Design review of a nanobody against a CARD domain-containing protein from Astyanax mexicanus

Target sequence, possibly a single domain of the protein: LPGSPGREPLNCRDESFVDRNRAELVQRVSSVMPLADVLMSRGMLKNEPYSEIQAERTSQAKMRALFRFLKGRNQKVAFFHALKKNEPFLVEELEGERSTN

Starting nanobody (VHH), 116 residues: QVQLVESGGGLVQPRGSLRLSCAASGFVDSIRATSWYRQAPGKEREMVSTIYSKSGKRNYSDSVKGRFTISRDNAKNTVYLHMNSLKPEDTAVYYCNAYLRGEKPWGQGTQVTVSS

Predicted complex (target, then binder):
């Protein structure tokens, strides 16, 4: 076949975004439960992890708890799409920072 | 090149209200978003609310949703946090933080104390 598509397939790029920006997402995502709701509705987050996230008092603690359960590529991609829908400006900013180094 | 000054903190009774101000000076057109954080003694600084400059979108943490409102006065380059239905758990130093390309300047903080 002619040359590969870009160096990062879309799902790999979305997963990489989540992994690279963990610390910034912990500090800047203000409303975490809508993200957890999307994951749960898609069967990617079960009742016990959801309850652990919900029980945390701060957005930072909720994000840390969510990341403990976000293990697979499909979960990270779903998280990225939910994040982009709920925090589009944050996503745009963090993608721009990657672009500028 | 951007300085932020918080004001408006004080002592208030439970269920009371306060308005905090975050006045920006310097290269203010470069600010992309302004956030309020708060920090109680011995605790991590926690996100409270964010307003995005371009879209005007406002986000709130679950602990303040429905009680606090963030707003912006473009003529004064000032972001406000309108705090209603205050609880003792809201006692903290409140900081504003601006997001610019390459910089995230912070203010010095303003103390809010809600008597128990």
């Amino acid at each position: 076949l002619p040359g590969s598509p870009g160096r990062e397939p879309l799902n790999c790029r979305d997963e990489s975004f989540v992994d690279r920006n963990r610390a910034e997402l912990v500090q800047r995502v203000s409303s975490v439960m809508p993200l957890a709701d999307v994951l749960m509705s898609r069967g990617m987050l079960k009742n016990e992890p959801y309850s652990e996230i919900q029980a945390e008092r701060t957005s930072q603690a909720k994000m840390r708890a969510l990341f403990r359960f976000l293990k697979g590529r499909n979960q990270k991609v779903a998280f990225f799409h939910a994040l982009k829908k709920n925090e589009p400006f944050l996503v745009e900013e963090l993608e721009g920072e990657r672009s500028t180094n | 090149q951007v300085q932020l000054v918080e004001s408006g903190g004080g002592l208030v009774q439970p269920r009371g209200s306060l308005r905090l101000s975050c006045a920006a000076s310097g290269f203010v057109d470069s600010i992309r978003a302004t956030s309020w954080y708060r920090q109680a003694p011995g605790k991590e600084r926690e996100m409270v609310s964010t307003i995005y400059s371009k879209s005007g979108k406002r986000n709130y943490s679950d602990s303040v949703k429905g009680r606090f409102t963030i707003s912006r006065d473009n003529a004064k380059n000032t972001v406000y946090l309108h705090m209603n239905s205050l609880k003792p758990e809201d006692t903290a130093v409140y900081y504003c933080n601006a997001y610019l390309r390459g910089e995230k300047p912070w203010g010095q903080g303003t103390q809010v104390t809600v008597s128990s």

The site combined helical target residues, including E24, Q27, R28, Q60, R64 and F89, with loop residues such as S30, S31 and E87. Numbering here is sequential along each chain and follows no antibody scheme. All structures and binding effects described were predicted by computation, and none was measured.

In the starting nanobody, framework residue E44 formed a salt bridge with target R64, while M47 rested against target R28 and S30. In CDR2, Y52 lay on target F89 and N59 hydrogen-bonded to target E87. In CDR3, Y99 leaned on target R28 and K104 paired with target E24. Every replacement below was made in the nanobody.

The first candidate was V28T+K57H. V28, in CDR1, had no lasting contact with the target, and K57, in CDR2, only grazed target N86. Predicted binding was improved, and the pair became the running best. T28 remained free of steady contacts, but H57 settled against target F89, and nanobody D62 gained a hydrogen bond to target S31. An imidazole ring plausibly suits a phenyl surface better than a flexible, charged lysine does, although neither replacement was tested alone.

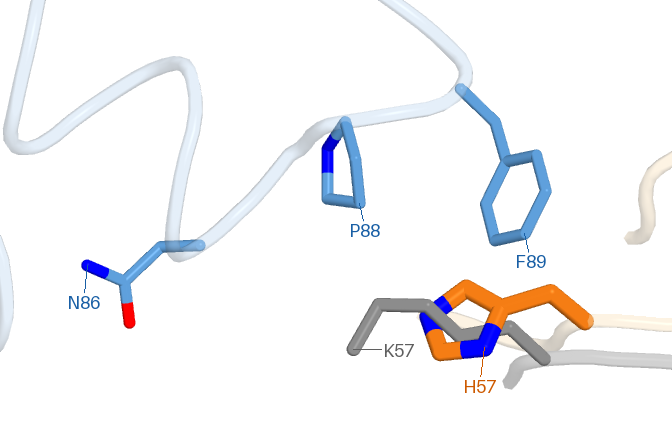
K57H near target N86, P88 and F89, with the old side chain in gray, the new one in orange and target residues in blue. Throughout, dashed lines are the polar contacts of just the one model drawn; the text counts only contacts that most of the models share.

R32K+H57K altered a CDR1 arginine that brushed target E93 and the histidine lying on target F89. This candidate was predicted to weaken binding greatly, and the model could not place it with confidence. Losing the ring contact may have contributed, but the starting design had docked with K57, which cast some suspicion on R32K.

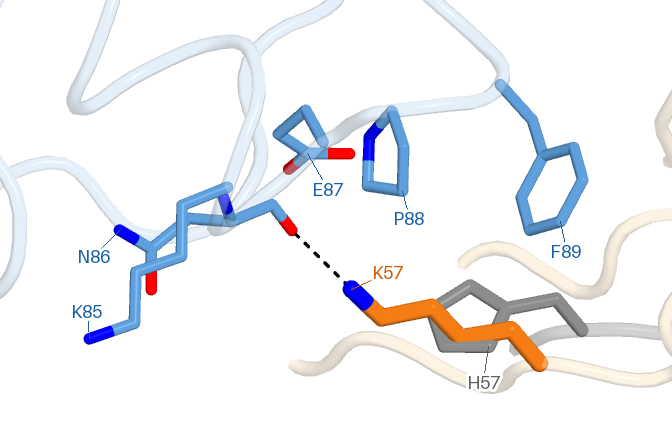
H57K beside target residues K85 through F89.

Y99R replaced the CDR3 tyrosine that leaned on target R28. By the model, the nanobody was far less likely to bind. It had no reliable pose, so there were no contacts to explain why arginine fared badly in this sequence.

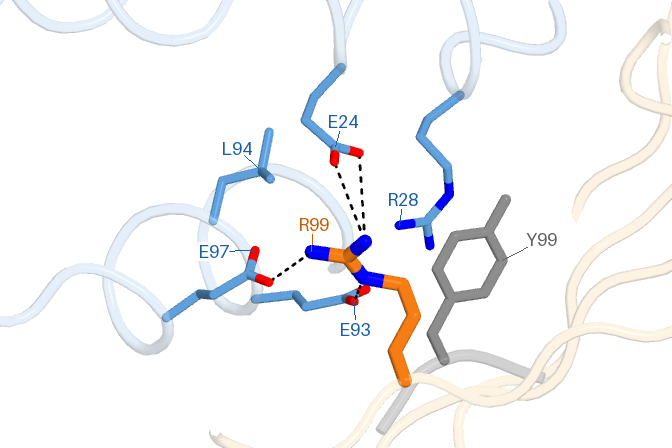
Y99R with target E24, R28, E93, L94 and E97.

In the running best, Y52 covered target F89, L90 and E93, and Y99 met target R28. With Y52Q+Y99D, the modelled interaction got much weaker, and its geometry was uncertain. Glutamine probably made a poor cover for the hydrophobic F89 and L90, but the cost could not be divided between the replacements.

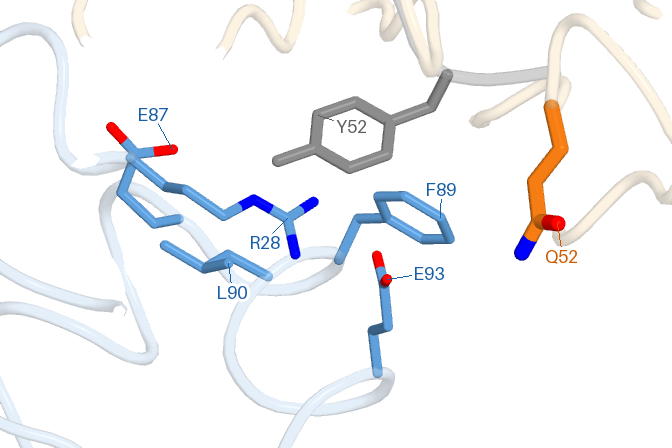
Y52Q with target R28, E87, F89, L90 and E93.

Y99N+K104L changed the tyrosine on target R28 along with the lysine that formed a salt bridge to target E24. Predicted binding was sharply reduced, with no dependable placement. Asparagine has less reach than tyrosine and leucine cannot pair with a carboxylate, so either could have loosened CDR3.

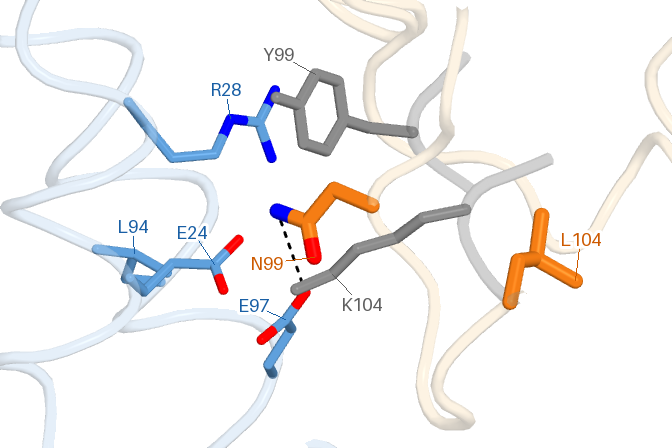
Y99N+K104L with target E24, R28, L94 and E97.

R32N+N59Y involved the arginine at the edge of target E93 and the asparagine hydrogen-bonded to target E87. The pair was predicted to impair binding severely and left the pose unresolved. Tyrosine may have been too bulky for the space beside E87, though the loss of R32 was an equally possible cause.

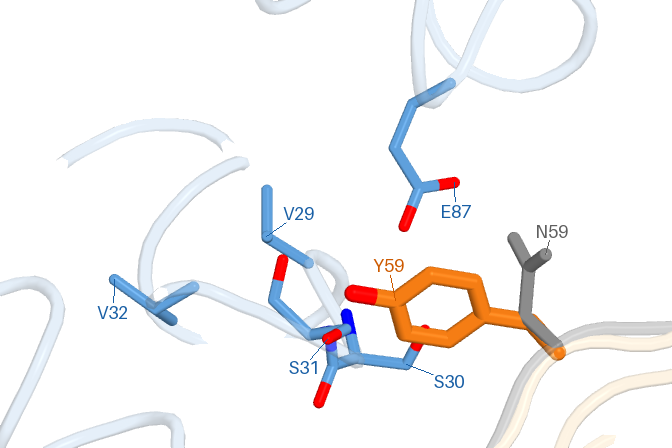
N59Y overlaid on the earlier design's pose, near target S30, S31 and E87.

In D29S+S55A, the CDR1 aspartate had made no persistent target contact, while the CDR2 serine had touched target F89. The modelled interaction became far weaker, and no trustworthy complex emerged. The serine hydroxyl might have helped shape CDR2, but the contacts did not account for so large an effect.

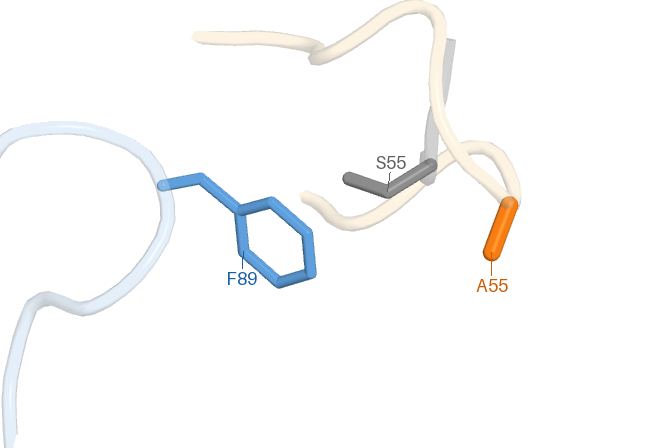
S55A beside target F89.

R32M changed only the arginine that skimmed target E93. Predicted binding fell steeply, and the nanobody found no convincing position. Every candidate lacking R32 had now failed to dock, including the one with lysine. The guanidinium group may have supported the loop's shape, since its light target contact hardly explained the loss.

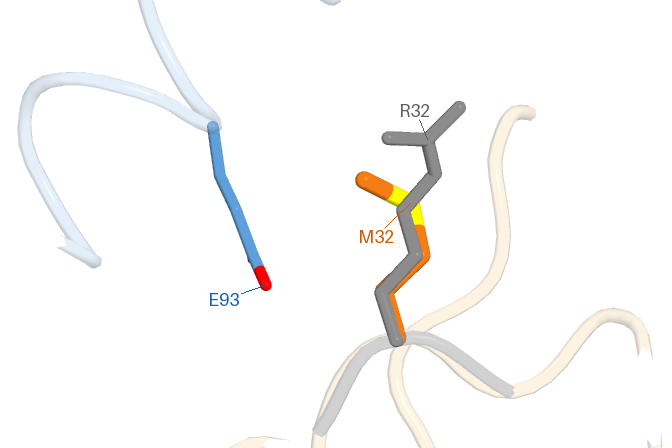
R32M overlaid on the earlier design's pose, next to target E93.

N59D put an acid in place of the amide hydrogen-bonded to target E87. The model rated this candidate much less likely to bind and gave it no firm pose. Aspartate is about the size of asparagine, but its side chain normally donates no hydrogen bond and would be expected to repel the glutamate.

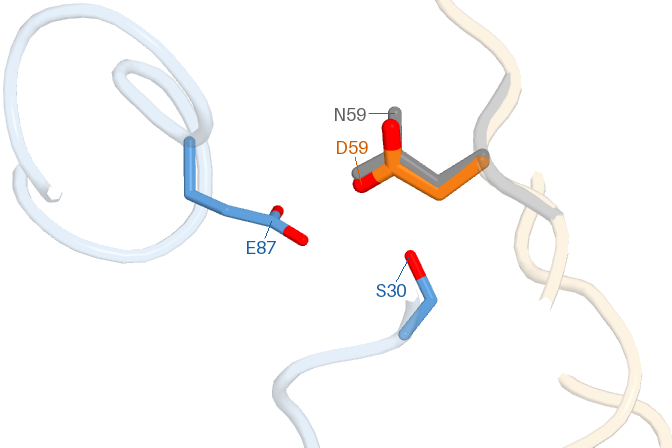
N59D overlaid on the earlier design's pose, near target S30 and E87.

Y99D, this time by itself, replaced the ring resting on target R28. It was predicted to weaken binding substantially, and no credible arrangement was found. Although aspartate could in principle pair with R28, target E24, E93 and E97 lay nearby, so a short acid probably gave up packing while adding repulsion.

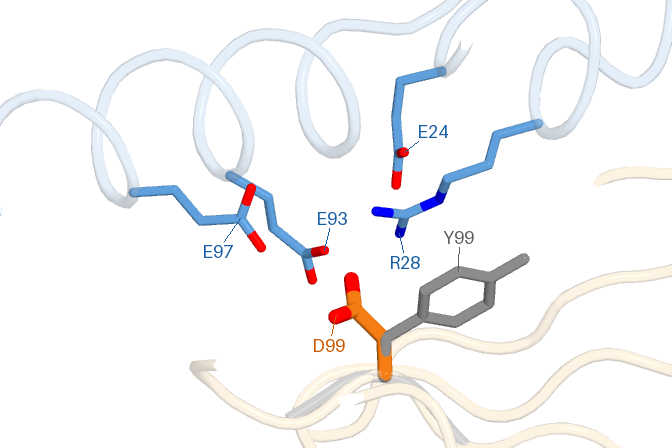
Y99D overlaid on the earlier design's pose, with target E24, R28, E93 and E97.

Y52I+S55F changed the tyrosine spanning target F89, L90 and E93 and the serine beside F89. Predicted binding was heavily reduced, and the docking was unreliable. Extra hydrophobicity was apparently not enough: branched isoleucine may have lacked the tyrosine's flat face, or phenylalanine may have crowded the patch.

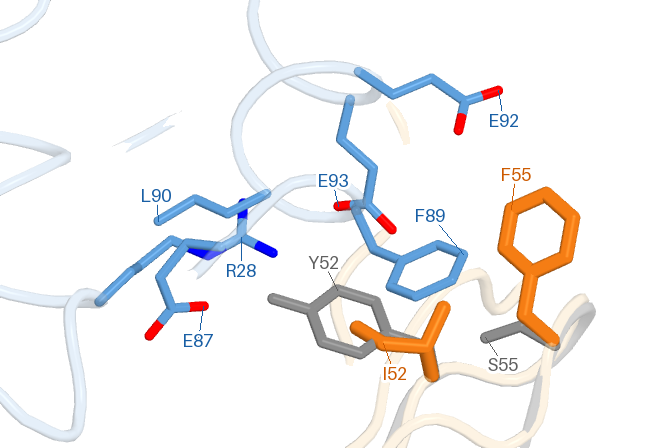
Y52I+S55F overlaid on the earlier design's pose, with target R28, F89, L90 and E93.

N59F+K104L replaced the partners of target E87 and E24, respectively. The combination was predicted to impair binding greatly, with no settled pose. Both glutamates would have lost a polar partner to a nonpolar side chain, a likely penalty, though the share of each was unknown.

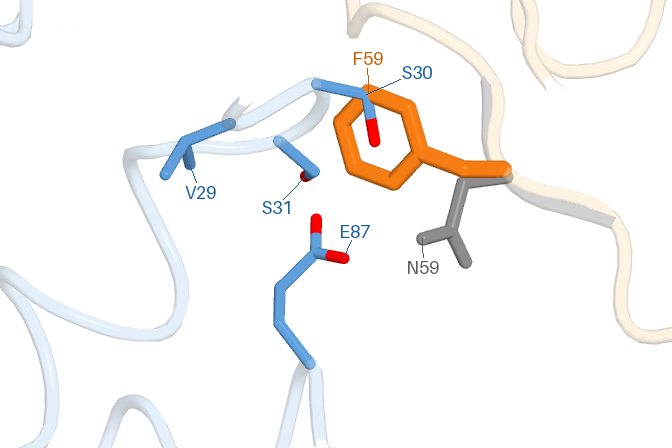
N59F overlaid on the earlier design's pose, near target S30, S31 and E87.

A33S added a hydroxyl to a CDR1 alanine that made only glancing contact with target R28 and E93. It was predicted to strengthen binding and joined V28T+K57H in the running best. S33 hydrogen-bonded to both target residues, and nanobody Y99 now also lay against E93. A hydroxyl can both donate and accept hydrogen bonds, which probably suited this spot between opposite charges while adding little bulk.

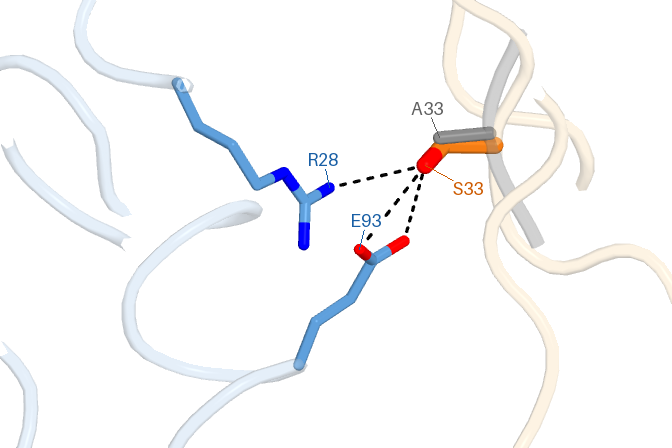
A33S with target R28 and E93.

D29F+Y99R came next. D29 had no steady target partner, while Y99 at this stage contacted target R28 and E93 and hydrogen-bonded to target E97. The modelled interaction got much stronger, and both replacements were carried forward. F29 made no lasting contact, but R99 formed salt bridges with target E24, E93 and E97, despite the like charge of R28 nearby. Nanobody Y52 gained a hydrogen bond to R28, while framework residues Y37, E46 and M47 lost contacts with target Q27, T58 and R28, respectively.

A long cation plausibly suited the acidic cluster, yet Y99R alone had been predicted to impair binding earlier. S33, F29 or both apparently allowed the arginine to work, and the contacts did not show how.

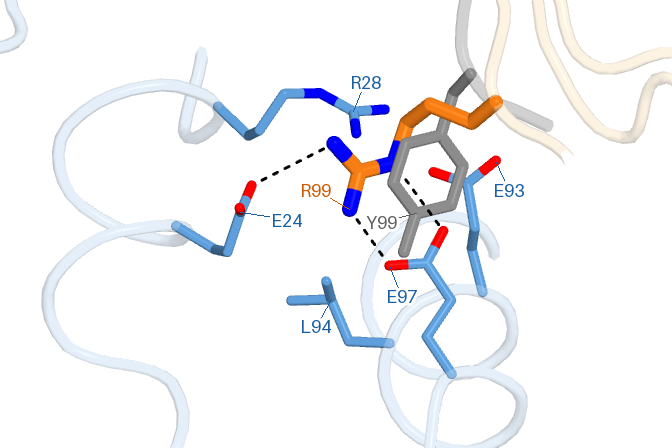
Y99R among target E24, R28, E93, L94 and E97.

R99Y restored tyrosine in place of the arginine bridging target E24, E93 and E97, while keeping F29. Predicted binding was reduced, so the running best stood. Y99 rested on target R28 without those salt bridges. Nanobody Y37 regained its hydrogen bond to the backbone of target Q27, but Y52 lost its bond to R28. This single replacement showed that arginine itself contributed in this background, probably through charge pairing.

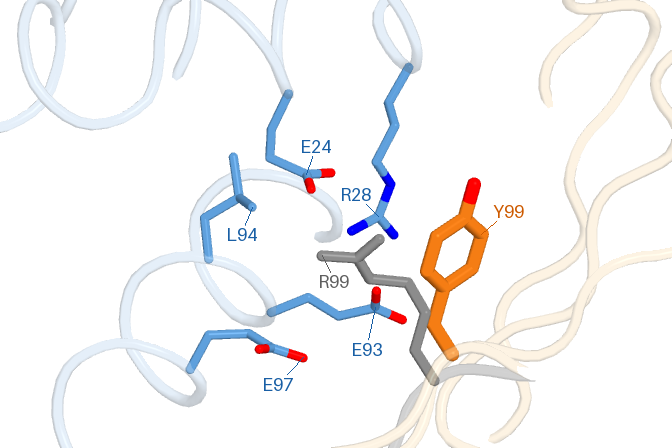
R99Y with target E24, R28, E93, L94 and E97.

S55A+R99F changed the serine touching target F89 and the arginine engaging the glutamate cluster. By the model, this candidate was far less likely to bind. A55 had no steady contact, and F99 lay against target R28, E93 and E97 with no means of forming salt bridges. A new salt bridge between nanobody E46 and target R57 did not compensate. The drop exceeded that for R99Y, which could reflect S55A, the missing tyrosine hydroxyl or both.

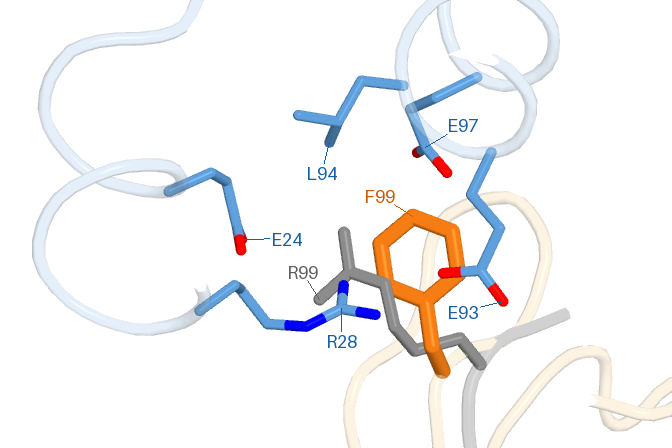
R99F with target E24, R28, E93, L94 and E97.

The best design overall was V28T+D29F+A33S+K57H+Y99R. It had a confidently modelled interface and was predicted to bind far better than the starting nanobody.

Final sequence: QVQLVESGGGLVQPRGSLRLSCAASGFTFSIRSTSWYRQAPGKEREMVSTIYSKSGHRNYSDSVKGRFTISRDNAKNTVYLHMNSLKPEDTAVYYCNARLRGEKPWGQGTQVTVSS

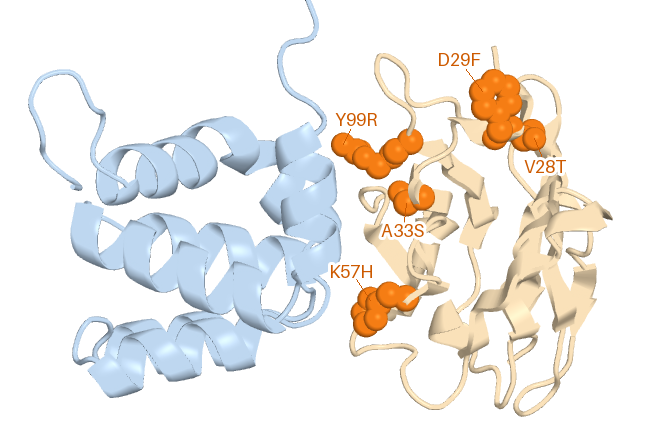
The whole final complex, with the target in pale blue, the nanobody in pale orange and side chains that differ from the start as orange spheres.

For this target, the predictions favored positive charge facing its E24, E93 and E97, supplied by nanobody R99 and K104, with a small hydroxyl at position 33 bonding to E93. R99 was favored only with S33 and F29 present, so these are best kept together. Around target F89 and L90, the preferred arrangement was aromatic Y52 with small S55 and the H57 ring, though their separate contributions were not isolated. Target E87 favored a compact, neutral hydrogen-bond donor, N59. Framework E44, R45, M47 and D62 completed the interface at target R64, Q60, S30 and S31, but were never varied.

The predictions argued against acids at nanobody positions 59 and 99 and against replacing R32, despite its slight contact. On the weaker evidence of paired replacements, they also disfavored bulky rings at 55 or 59, alanine at 55, leucine at 104 and losing the ring at 52.